# A nanobody interface on pyrimidine 5-nucleotidase from *Nosema bombycis*

The site considered here, on pyrimidine 5-nucleotidase from *Nosema bombycis*, mixes hydrophobic and charged side chains across helices, strands and loops. A binder must bury nonpolar surface there while compensating any polar groups it cuts off from water. The binder was a 112-residue nanobody, altered in steps that were each compared with the best design so far, called the template. All structures and binding effects below were computed, and none is an experimental finding.

Target sequence: MKNVNILIILKLVLLTQVKPIQRPMYVPMIENIYPEAFIENKSYSYDKVLIFDIDHTLYKFSDQLHEAEREGHKRVIEKYKNCNPESLYLDGFPIDFDKCYSTFNITPLEYELLEKVDYAKYIQRASSKLINYLSNCKYKKCCFTNGLKWRAQPILQKLEIEEYFDCVIVTSDEGEAPIKKPEEKAYDFVEGLLDVKPGQIYFFDDMLDNIVGAWERGWNGFLVGKEEDLVDLVIRSGLN

Starting nanobody: EVQLVESGGGLVQAGGSLRLSCVASGIKSPIHVMAWYRQPPGNERDWVATIESEETAYADSVKGRFTVSRDNAKNTLYLQMNSLEPEDTATYYCWDQYNFIWGQGTLVTVSS

Predicted structure:
């Protein structure tokens, strides 16, 4: 039996002792249901809150991921071919996910599991510029995505930026009509969760409809273009 | 230096029309996202309309009455305002996302 040097093990434990980071908390958008921890901290006042979409905002569009997603939807179409699914899709992508869930009688999570897409396979580490900004940024930071936790978490982990967010607001993996952008209830949820005024919110998203929803509520919304560097945009908005 | 200069404001009776212009000068790159905002007296600045490439979007309060457009050859953004109502009284501002700048504003007063 090999003797292990306890002092070496204790030094290794101390050197590798990483405080458990409970950031981010993944928070599904469920009407009027907020995590206990957030409810207890709602009296906490924020100066400004940065809110980021994930897809095509924290990373850029990828043809490879897009094709993998199309192939995933083909697997769902094949699974439910007896439900006459063709009218629910355009060019291999769902026109309306809620219609898919109700027609197939499945949850959002069940749909995502049938796609069998390994999102992280197509994601690269975030740029050093983005990582440096997020790691040094003094403002509260959240993600606000129409994706499920099943999608969002592996993407954020592969980007190596998950730890910099205070929360990740995701769509629910249950039900047939989950709350999502640009529905008014999605923005209601964010405001209720964070207990902040619209003017304190700085929201970055690549989809014009999502930004319009934010503008209508008095959020500081910024459309992230395909050619636009996210960090440059954030800094120009006064969030150094 | 990039500047945005609004013009075309004035006094108009309810039901009338005005066309606002925003001339951009000193532009270093193509204008991508531009918007009109308005600030009613004693209130915060409200979003009115946005143009991005060929897409337009409007606040619910102005849909069907206002039209945003631009002339890239003149680097000018327009806001055509029809069927004006007293609630449209405000200082109207042009905004450019890329350069993150505002114009000086042009006052529109709609009398009943």
């Amino acid at each position: 039996m090999k003797n292990v040097n306890i002092l070496i093990i204790l030094k290794l434990v101390l050197l590798t002792q990483v405080k458990p980071i409970q950031r981010p908390m993944y928070v599904p958008m469920i009407e009027n249901i907020y995590p206990e921890a957030f409810i207890e901290n709602k009296s906490y006042s924020y100066d400004k809150v940065l809110i980021f979409d994930i897809d095509h905002t924290l990373y850029k569009f990828s043809d490879q991921l897009h094709e993998a997603e199309r192939e995933g939807h083909k697997r769902v179409i094949e699974k439910y071919k007896n439900c006459n699914p063709e009218s629910l899709y355009l060019d291999g992508f769902p026109i309306d996910f809620d219609k898919c869930y109700s027609t197939f009688n499945i949850t959002p999570l069940e749909y995502e599991l049938l796609e069998k897409v390994d999102y992280a396979k197509y994601i690269q580490r975030a740029s050093s510029k983005l990582i440096n900004y997020l790691s040094n940024c003094k403002y509260k930071k959240c993600c606000f995505t129409n994706g499920l936790k099943w999608r969002a978490q592996p993407i954020l982990q592969k980007l190596e930026i998950e730890e910099y967010f205070d929360c990740v607001i995701v769509t629910s993996d249950e039900g047939e009509a989950p709350i999502k952008k640009p529905e008014e209830k999605a923005y209601d949820f964010v405001e209720g969760l964070l207990d902040v005024k619209p003017g304190q919110i700085y929201f970055f998203d690549d989809m014009l409809d999502n930004i319009v929803g934010a503008w209508e509520r008095g959020w500081n919304g910024f459309l992230v273009g395909k050619e636009e560097d996210l960090v440059d945009l954030v800094i120009r908005s006064g969030l150094n | 230096e990039v500047q945005l200069v609004e013009s075309g404001g004035g006094l108009v009776q309810a039901g009338g029309s005005l066309r606002l212009s925003c001339v951009a000068s000193g532009i270093k790159s193509p204008i991508h996202v531009m918007a009109w905002y308005r600030q009613p007296p004693g209130n915060e600045r409200d979003w009115v309309a946005t143009i991005e490439s060929e897409e337009t979007a409007y606040a619910d309060s102005v849909k069907g009455r206002f039209t945003v457009s631009r002339d890239n050859a003149k680097n000018t953004l327009y806001l055509q305002m029809n069927s004006l109502e007293p609630e449209d009284t405000a200082t109207y501002y042009c905004w450019d996302q890329y350069n993150f700048i505002w114009g000086q504003g042009t006052l529109v007063t709609v009398s009943s």

Numbering is sequential along each chain and follows no antibody scheme. Every residue numbered above 200 belongs to the target, and all others named belong to the binder.

## CDR3 and the target's C-terminal region

The first step combined T50K in CDR2 with F100I in CDR3. The starting design could not be placed reliably on the target, so neither original residue had known partners. For this variant, predicted affinity fell, and the starting design remained the template. The variant had no dependable pose either, leaving no contacts to explain the decline.

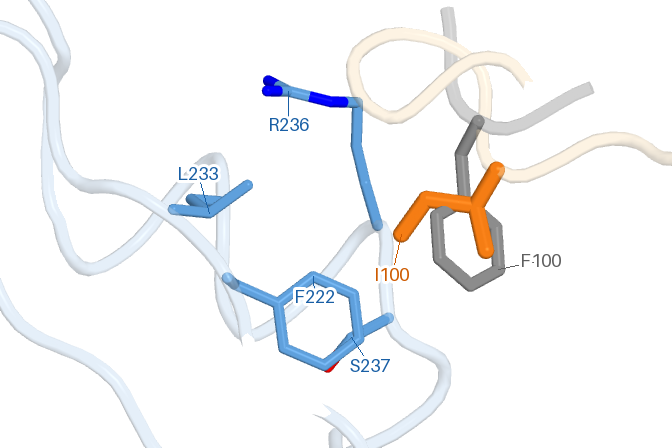
F100I near target F222, L233, R236 and S237, with the old side chain in gray, the new one in orange and target residues in blue. Dashes in these pictures mark polar contacts in a single prediction; the text counts only contacts that most of the models share.

The second step made F100N alone, again replacing a phenylalanine without defined contacts. When asparagine was put into the binder, predicted affinity rose sharply, and this design became the template. A well-defined pose emerged, with N100 lying against target F222 and S237 and hydrogen bonding to the S237 backbone. A compact amide can pair with exposed backbone as a phenyl ring cannot, which probably helped anchor the loop.

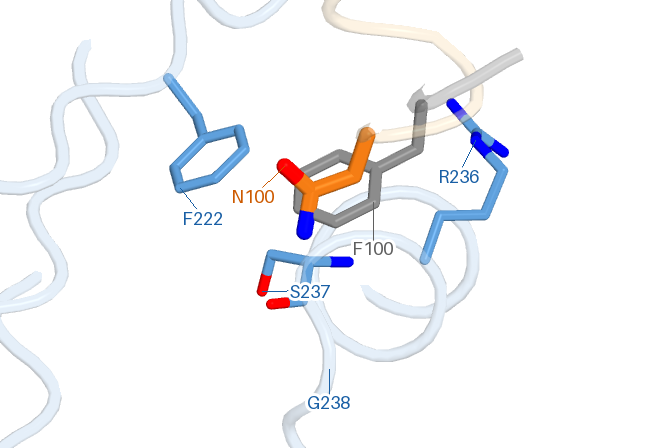
F100N beside target F222, R236, S237 and G238.

Next came Y98V with N100T. Y98 had rested against target R236 and hydrogen bonded to it through its own backbone, while N100 had engaged F222 and S237. Introducing the pair greatly decreased predicted affinity, and it was discarded. V98 retained the backbone bond but lost the packing. T100 left F222 and S237, instead touching R236 and bonding to its backbone. These short, branched residues may have covered too little surface, although their effects could not be separated.

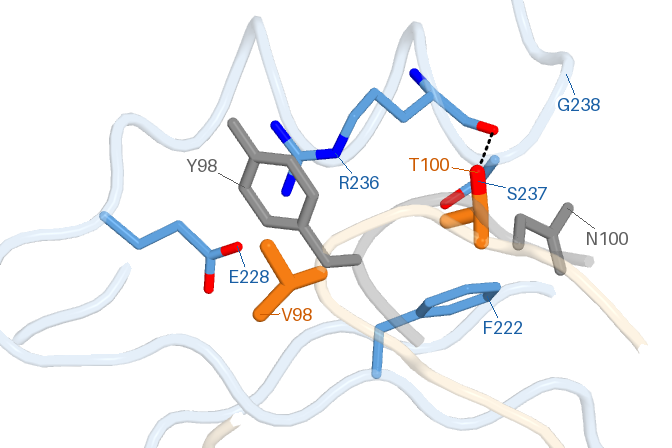
N100T and Y98V with target F222, E228, R236, S237 and G238.

W95Q replaced a CDR3 tryptophan that had lain against target F222. For this variant, predicted affinity dropped far below that of the template, so W95 stayed. The complex no longer had a reliable pose. Glutamine lacks the broad aromatic face of an indole, which plausibly both covered F222 and supported the base of the loop.

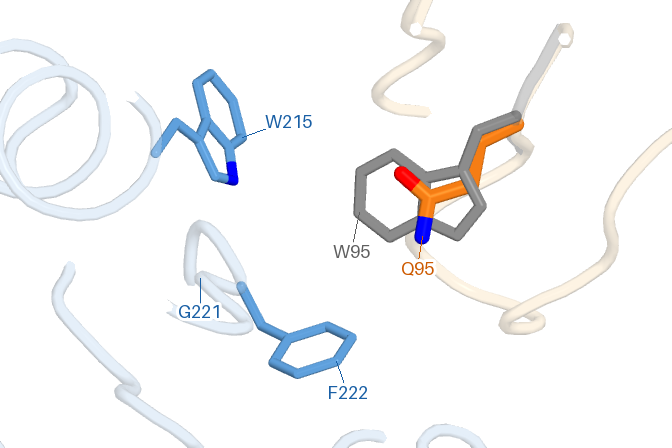
W95Q near target W215, G221 and F222.

The following step paired Q97L with N99D. Q97 had packed against target F222 and hydrogen bonded to the L223 backbone, whereas N99 had only grazed R236. When both changes were made, modelled affinity fell steeply, and neither was kept. The pose again became uncertain. Leucine cannot form a side-chain hydrogen bond, so losing the link to L223 was a plausible cause, but the aspartate may also have contributed.

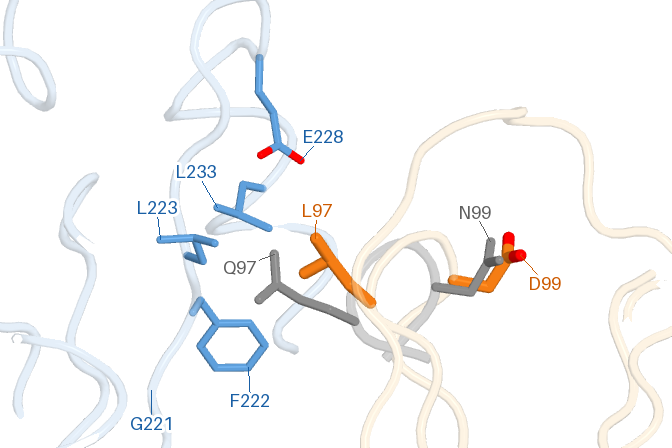
Q97L and N99D, with the variant laid onto the earlier design's pose, near target G221, F222 and L223.

A59P was then combined with Y98R. A59, in CDR2, had brushed target E216, and Y98 had packed against R236. Introducing these changes decreased predicted affinity severely, leaving the template as it was. R98 kept the backbone bond but replaced the packing with a positive charge close to R236, a likely repulsion. P59 still brushed E216, yet binder D60 lost its backbone bond to that residue and moved away from its charge, and E55 left L208. The rigid proline may therefore have disturbed CDR2 as well.

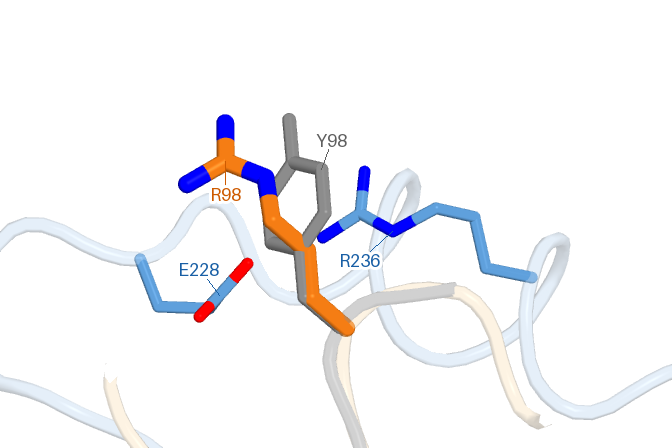
Y98R beside target E228 and R236.

## CDR1, CDR2 and the helical face

V33L in CDR1 was tested together with Y98F. V33 had touched target L223, and Y98 had made its usual contacts with R236. For the double variant, predicted affinity rose, and it became the template. F98 preserved both the packing and the backbone bond, while L33 reached W215 in addition to L223. A longer aliphatic chain bridging two hydrophobic residues offered a reasonable explanation, though neither change was tested alone.

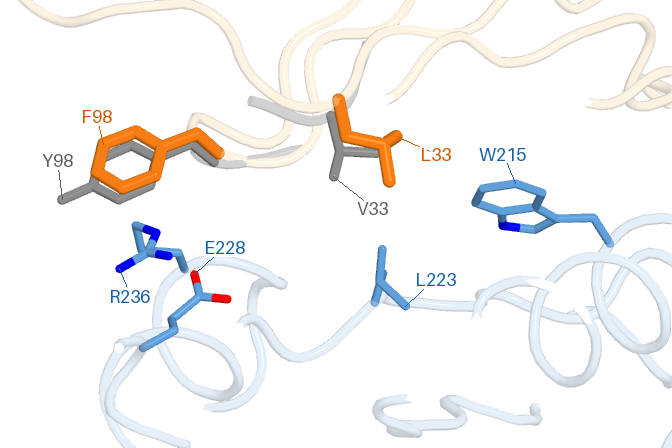
Y98F and V33L with target W215, L223, E228 and R236.

T50S and E55D shortened two CDR2 side chains. T50 had sat against target W215, and E55 against L208. When this pair was put into the binder, predicted affinity fell, and the template was retained. S50 still met W215, but D55 scarcely reached L208, and binder Q97 gained packing against L223. Each change removed one carbon, so thinner nonpolar cover of the helix may have accounted for the loss.

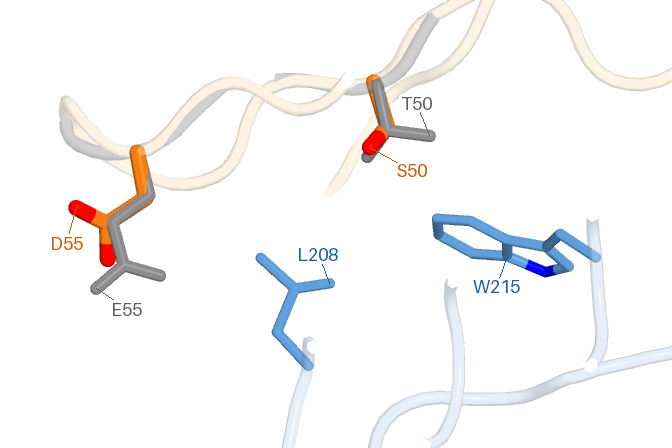
T50S and E55D near target L208 and W215.

The next changes were A57V and N99E. A57 had made only glancing contact with target V212, and N99 had no persistent partner in this template. Introducing them increased predicted affinity, and both were carried forward. V57 now packed against V212, whereas E99 merely skimmed R236. The gain came despite binder E55 now lying near the similarly charged D209. Valine's added methyl groups probably filled space beside V212, though attraction between E99 and R236 could also have helped.

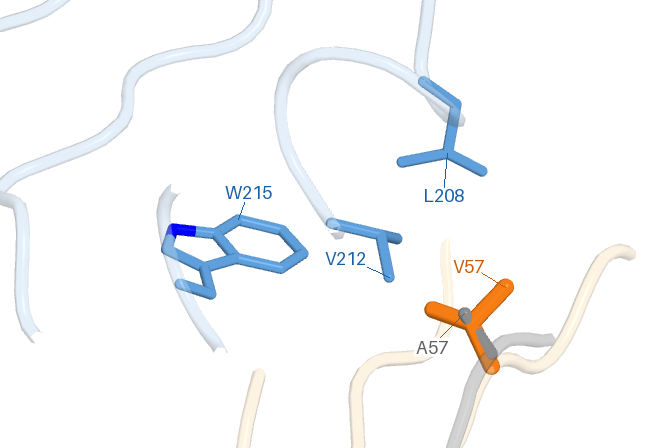
A57V near target L208, V212 and W215.

E55D returned, this time with F98M. E55 had lain against target L208 and close to D209, and F98 against R236. For this variant, predicted affinity stayed about level, so the template did not change. D55 largely withdrew from L208 but also escaped the nearby negative charge, effects that may have offset each other. M98 kept only the backbone bond to R236, suggesting that packing there was not indispensable. The result also cast doubt on blaming E55D for the earlier decline.

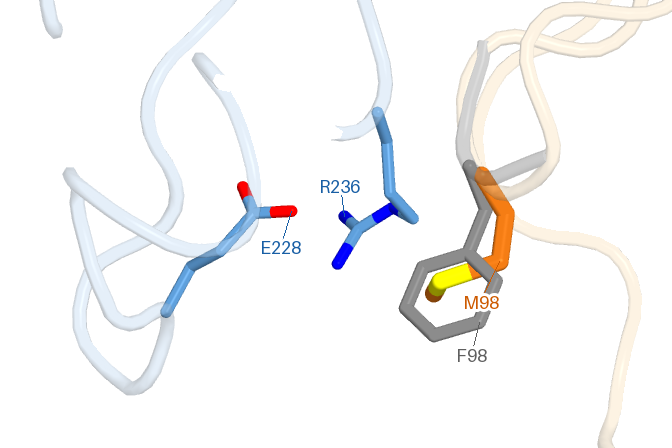
F98M beside target E228 and R236.

## The helix and strand contacts together

T50M was paired with N100Q. T50 had touched target W215, while N100 had packed against F222 and S237 and, in this template, bonded to the backbones of both R236 and S237. When the longer residues were put in, predicted affinity fell heavily, and they were rejected. M50 still contacted W215, and Q100 touched F222, R236 and S237, but both hydrogen bonds vanished. Binder E52 also left L223, and E55 moved away from D209. An extra methylene may have misplaced the amide, or methionine may have pushed CDR2 aside.

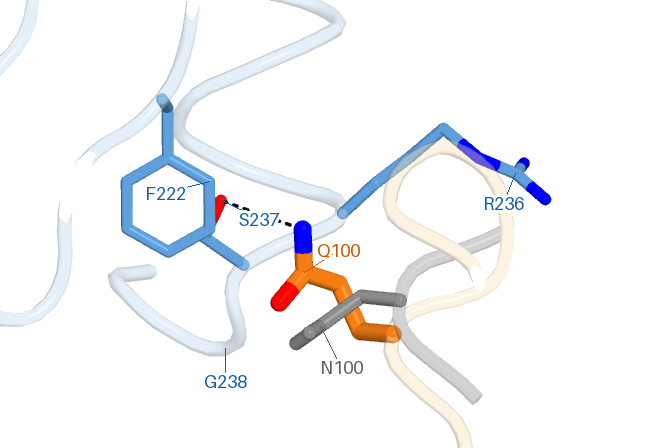
N100Q with target F222, R236, S237 and G238.

Another step joined T50R to Y58F. T50 had adjoined target W215, and Y58 had been at the fringe of E216. Introducing the two greatly decreased computed affinity, and neither was retained. No trustworthy pose remained. A long, charged arginine seemed the likelier culprit, since it would be difficult to bury beside W215, but the loss of the tyrosine hydroxyl was not tested separately.

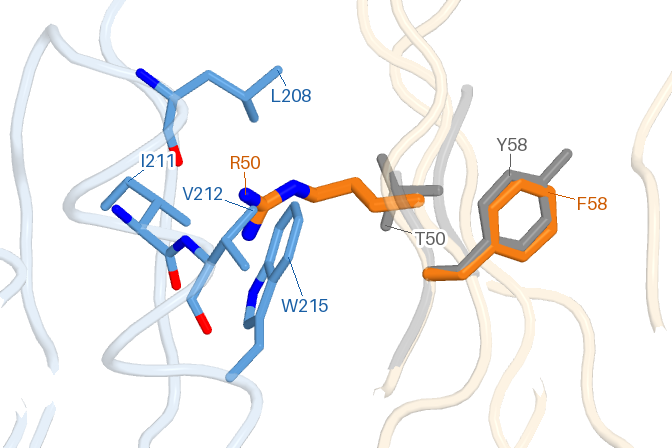
T50R and Y58F, with the variant superposed on the earlier design's pose, near target L208, I211, V212 and W215.

V57D and Y58M replaced a valine packed against target V212 and the tyrosine that skirted E216. For this variant, predicted affinity dropped sharply, and the template stood. M58 remained marginal. D57 still touched V212 but brought a carboxylate near D209, and in CDR3, N100 lost its packing against F222 and S237. Charge repulsion and the cost of burying an acid may have unsettled the wider interface.

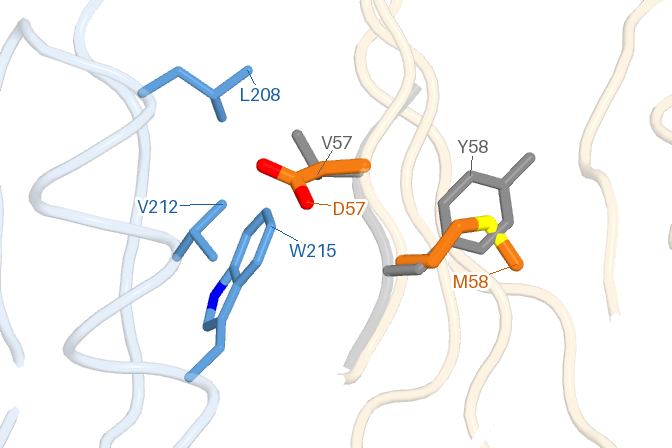
V57D and Y58M near target L208, V212 and W215.

Q97Y altered only the glutamine that packed against target F222 and bonded to the L223 backbone. When tyrosine was put there, predicted affinity fell by a wide margin, so Q97 was kept. The nanobody adopted a different pose, with Y97 against L208 and L223 and the hydrogen bond gone. Like leucine, the bulky ring apparently could not substitute for an amide at the edge of this strand.

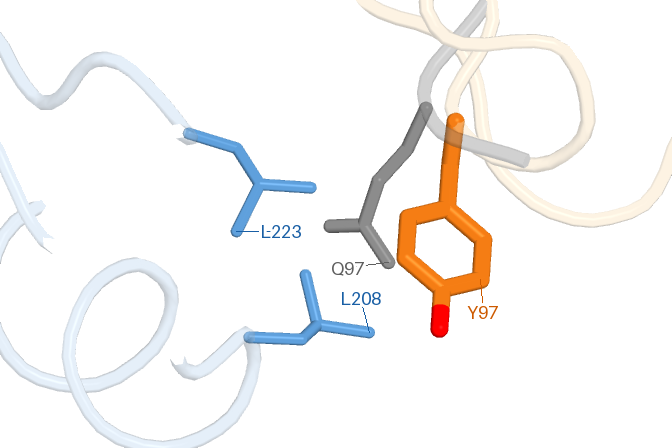
Q97Y, with the old binder laid onto the new pose, beside target L208 and L223.

Y58I was combined with F98Y. Y58 had been in slight contact with target E216, and F98 had packed against and bonded to R236. Introducing these changes left predicted affinity essentially unchanged, and they were not adopted. Both new residues reproduced the old contacts. This suggested that position 58 did not require a ring and that a hydroxyl at position 98 mattered little.

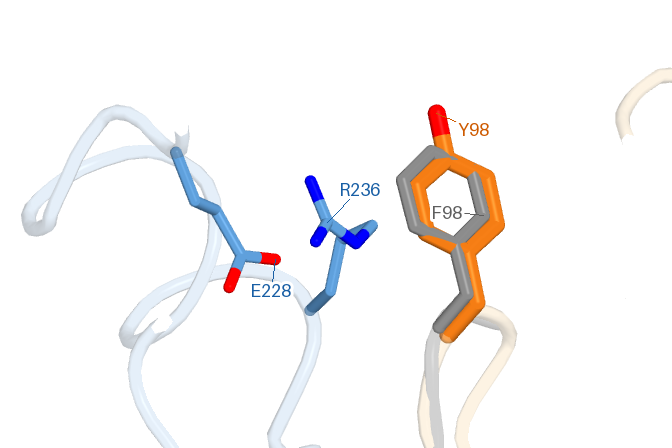
F98Y beside target E228 and R236.

V57L enlarged the binder side chain resting on target V212. For this variant, predicted affinity fell far below that of the template, and valine was retained. L57 touched L208 as well as V212, so the contacts alone did not explain the loss. Leucine may have crowded the helix or suited the local backbone less well than a β-branched residue.

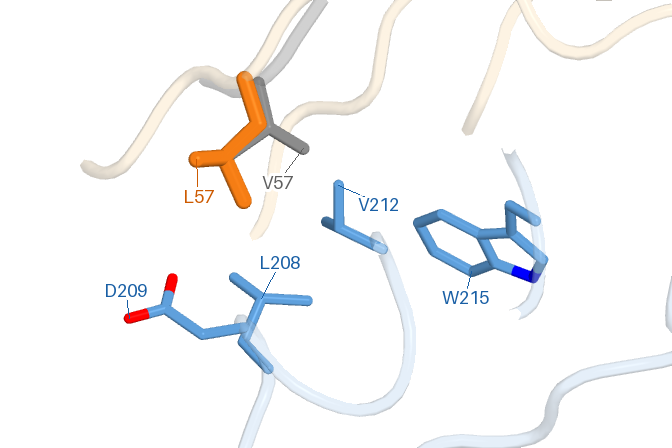
V57L near target L208, D209, V212 and W215.

## The assembled interface

The best design carried V33L, A57V, Y98F, N99E and F100N. It had a well-defined modelled interface and was predicted to bind far better than the starting nanobody.

Final sequence: EVQLVESGGGLVQAGGSLRLSCVASGIKSPIHLMAWYRQPPGNERDWVATIESEETVYADSVKGRFTVSRDNAKNTLYLQMNSLEPEDTATYYCWDQFENIWGQGTLVTVSS

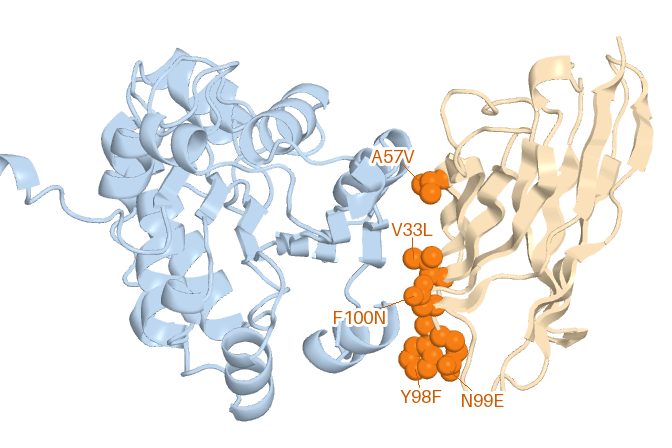
The whole final complex, with the target in pale blue, the binder in pale orange and side chains differing from the start as orange spheres.

The predictions favored precisely placed amides in CDR3, with N100 bonding to the target backbone at R236 and S237, and Q97 to that of L223. Both joined the aromatic W95 in packing against F222. Position 98 bonded to R236 through its backbone and accepted phenylalanine, tyrosine or methionine, whereas variants bearing valine or arginine fared poorly.

Around the helix, the models favored modestly sized, uncharged residues: L33 across target W215 and L223, T50 against W215, and V57 against V212. Framework W47 covered V212, W215 and E216, D60 bonded to E216 through its backbone, and E52 and E55 packed against L223 and L208, respectively. Of these four, only E55 was varied.

The predictions argued most directly against replacing W95 with glutamine, putting an aromatic ring at 97 or 100, and enlarging V57 to leucine. Paired changes also cautioned against long side chains at 50, an acid at 57 near target D209, proline at 59, and a positive charge at 98 facing R236.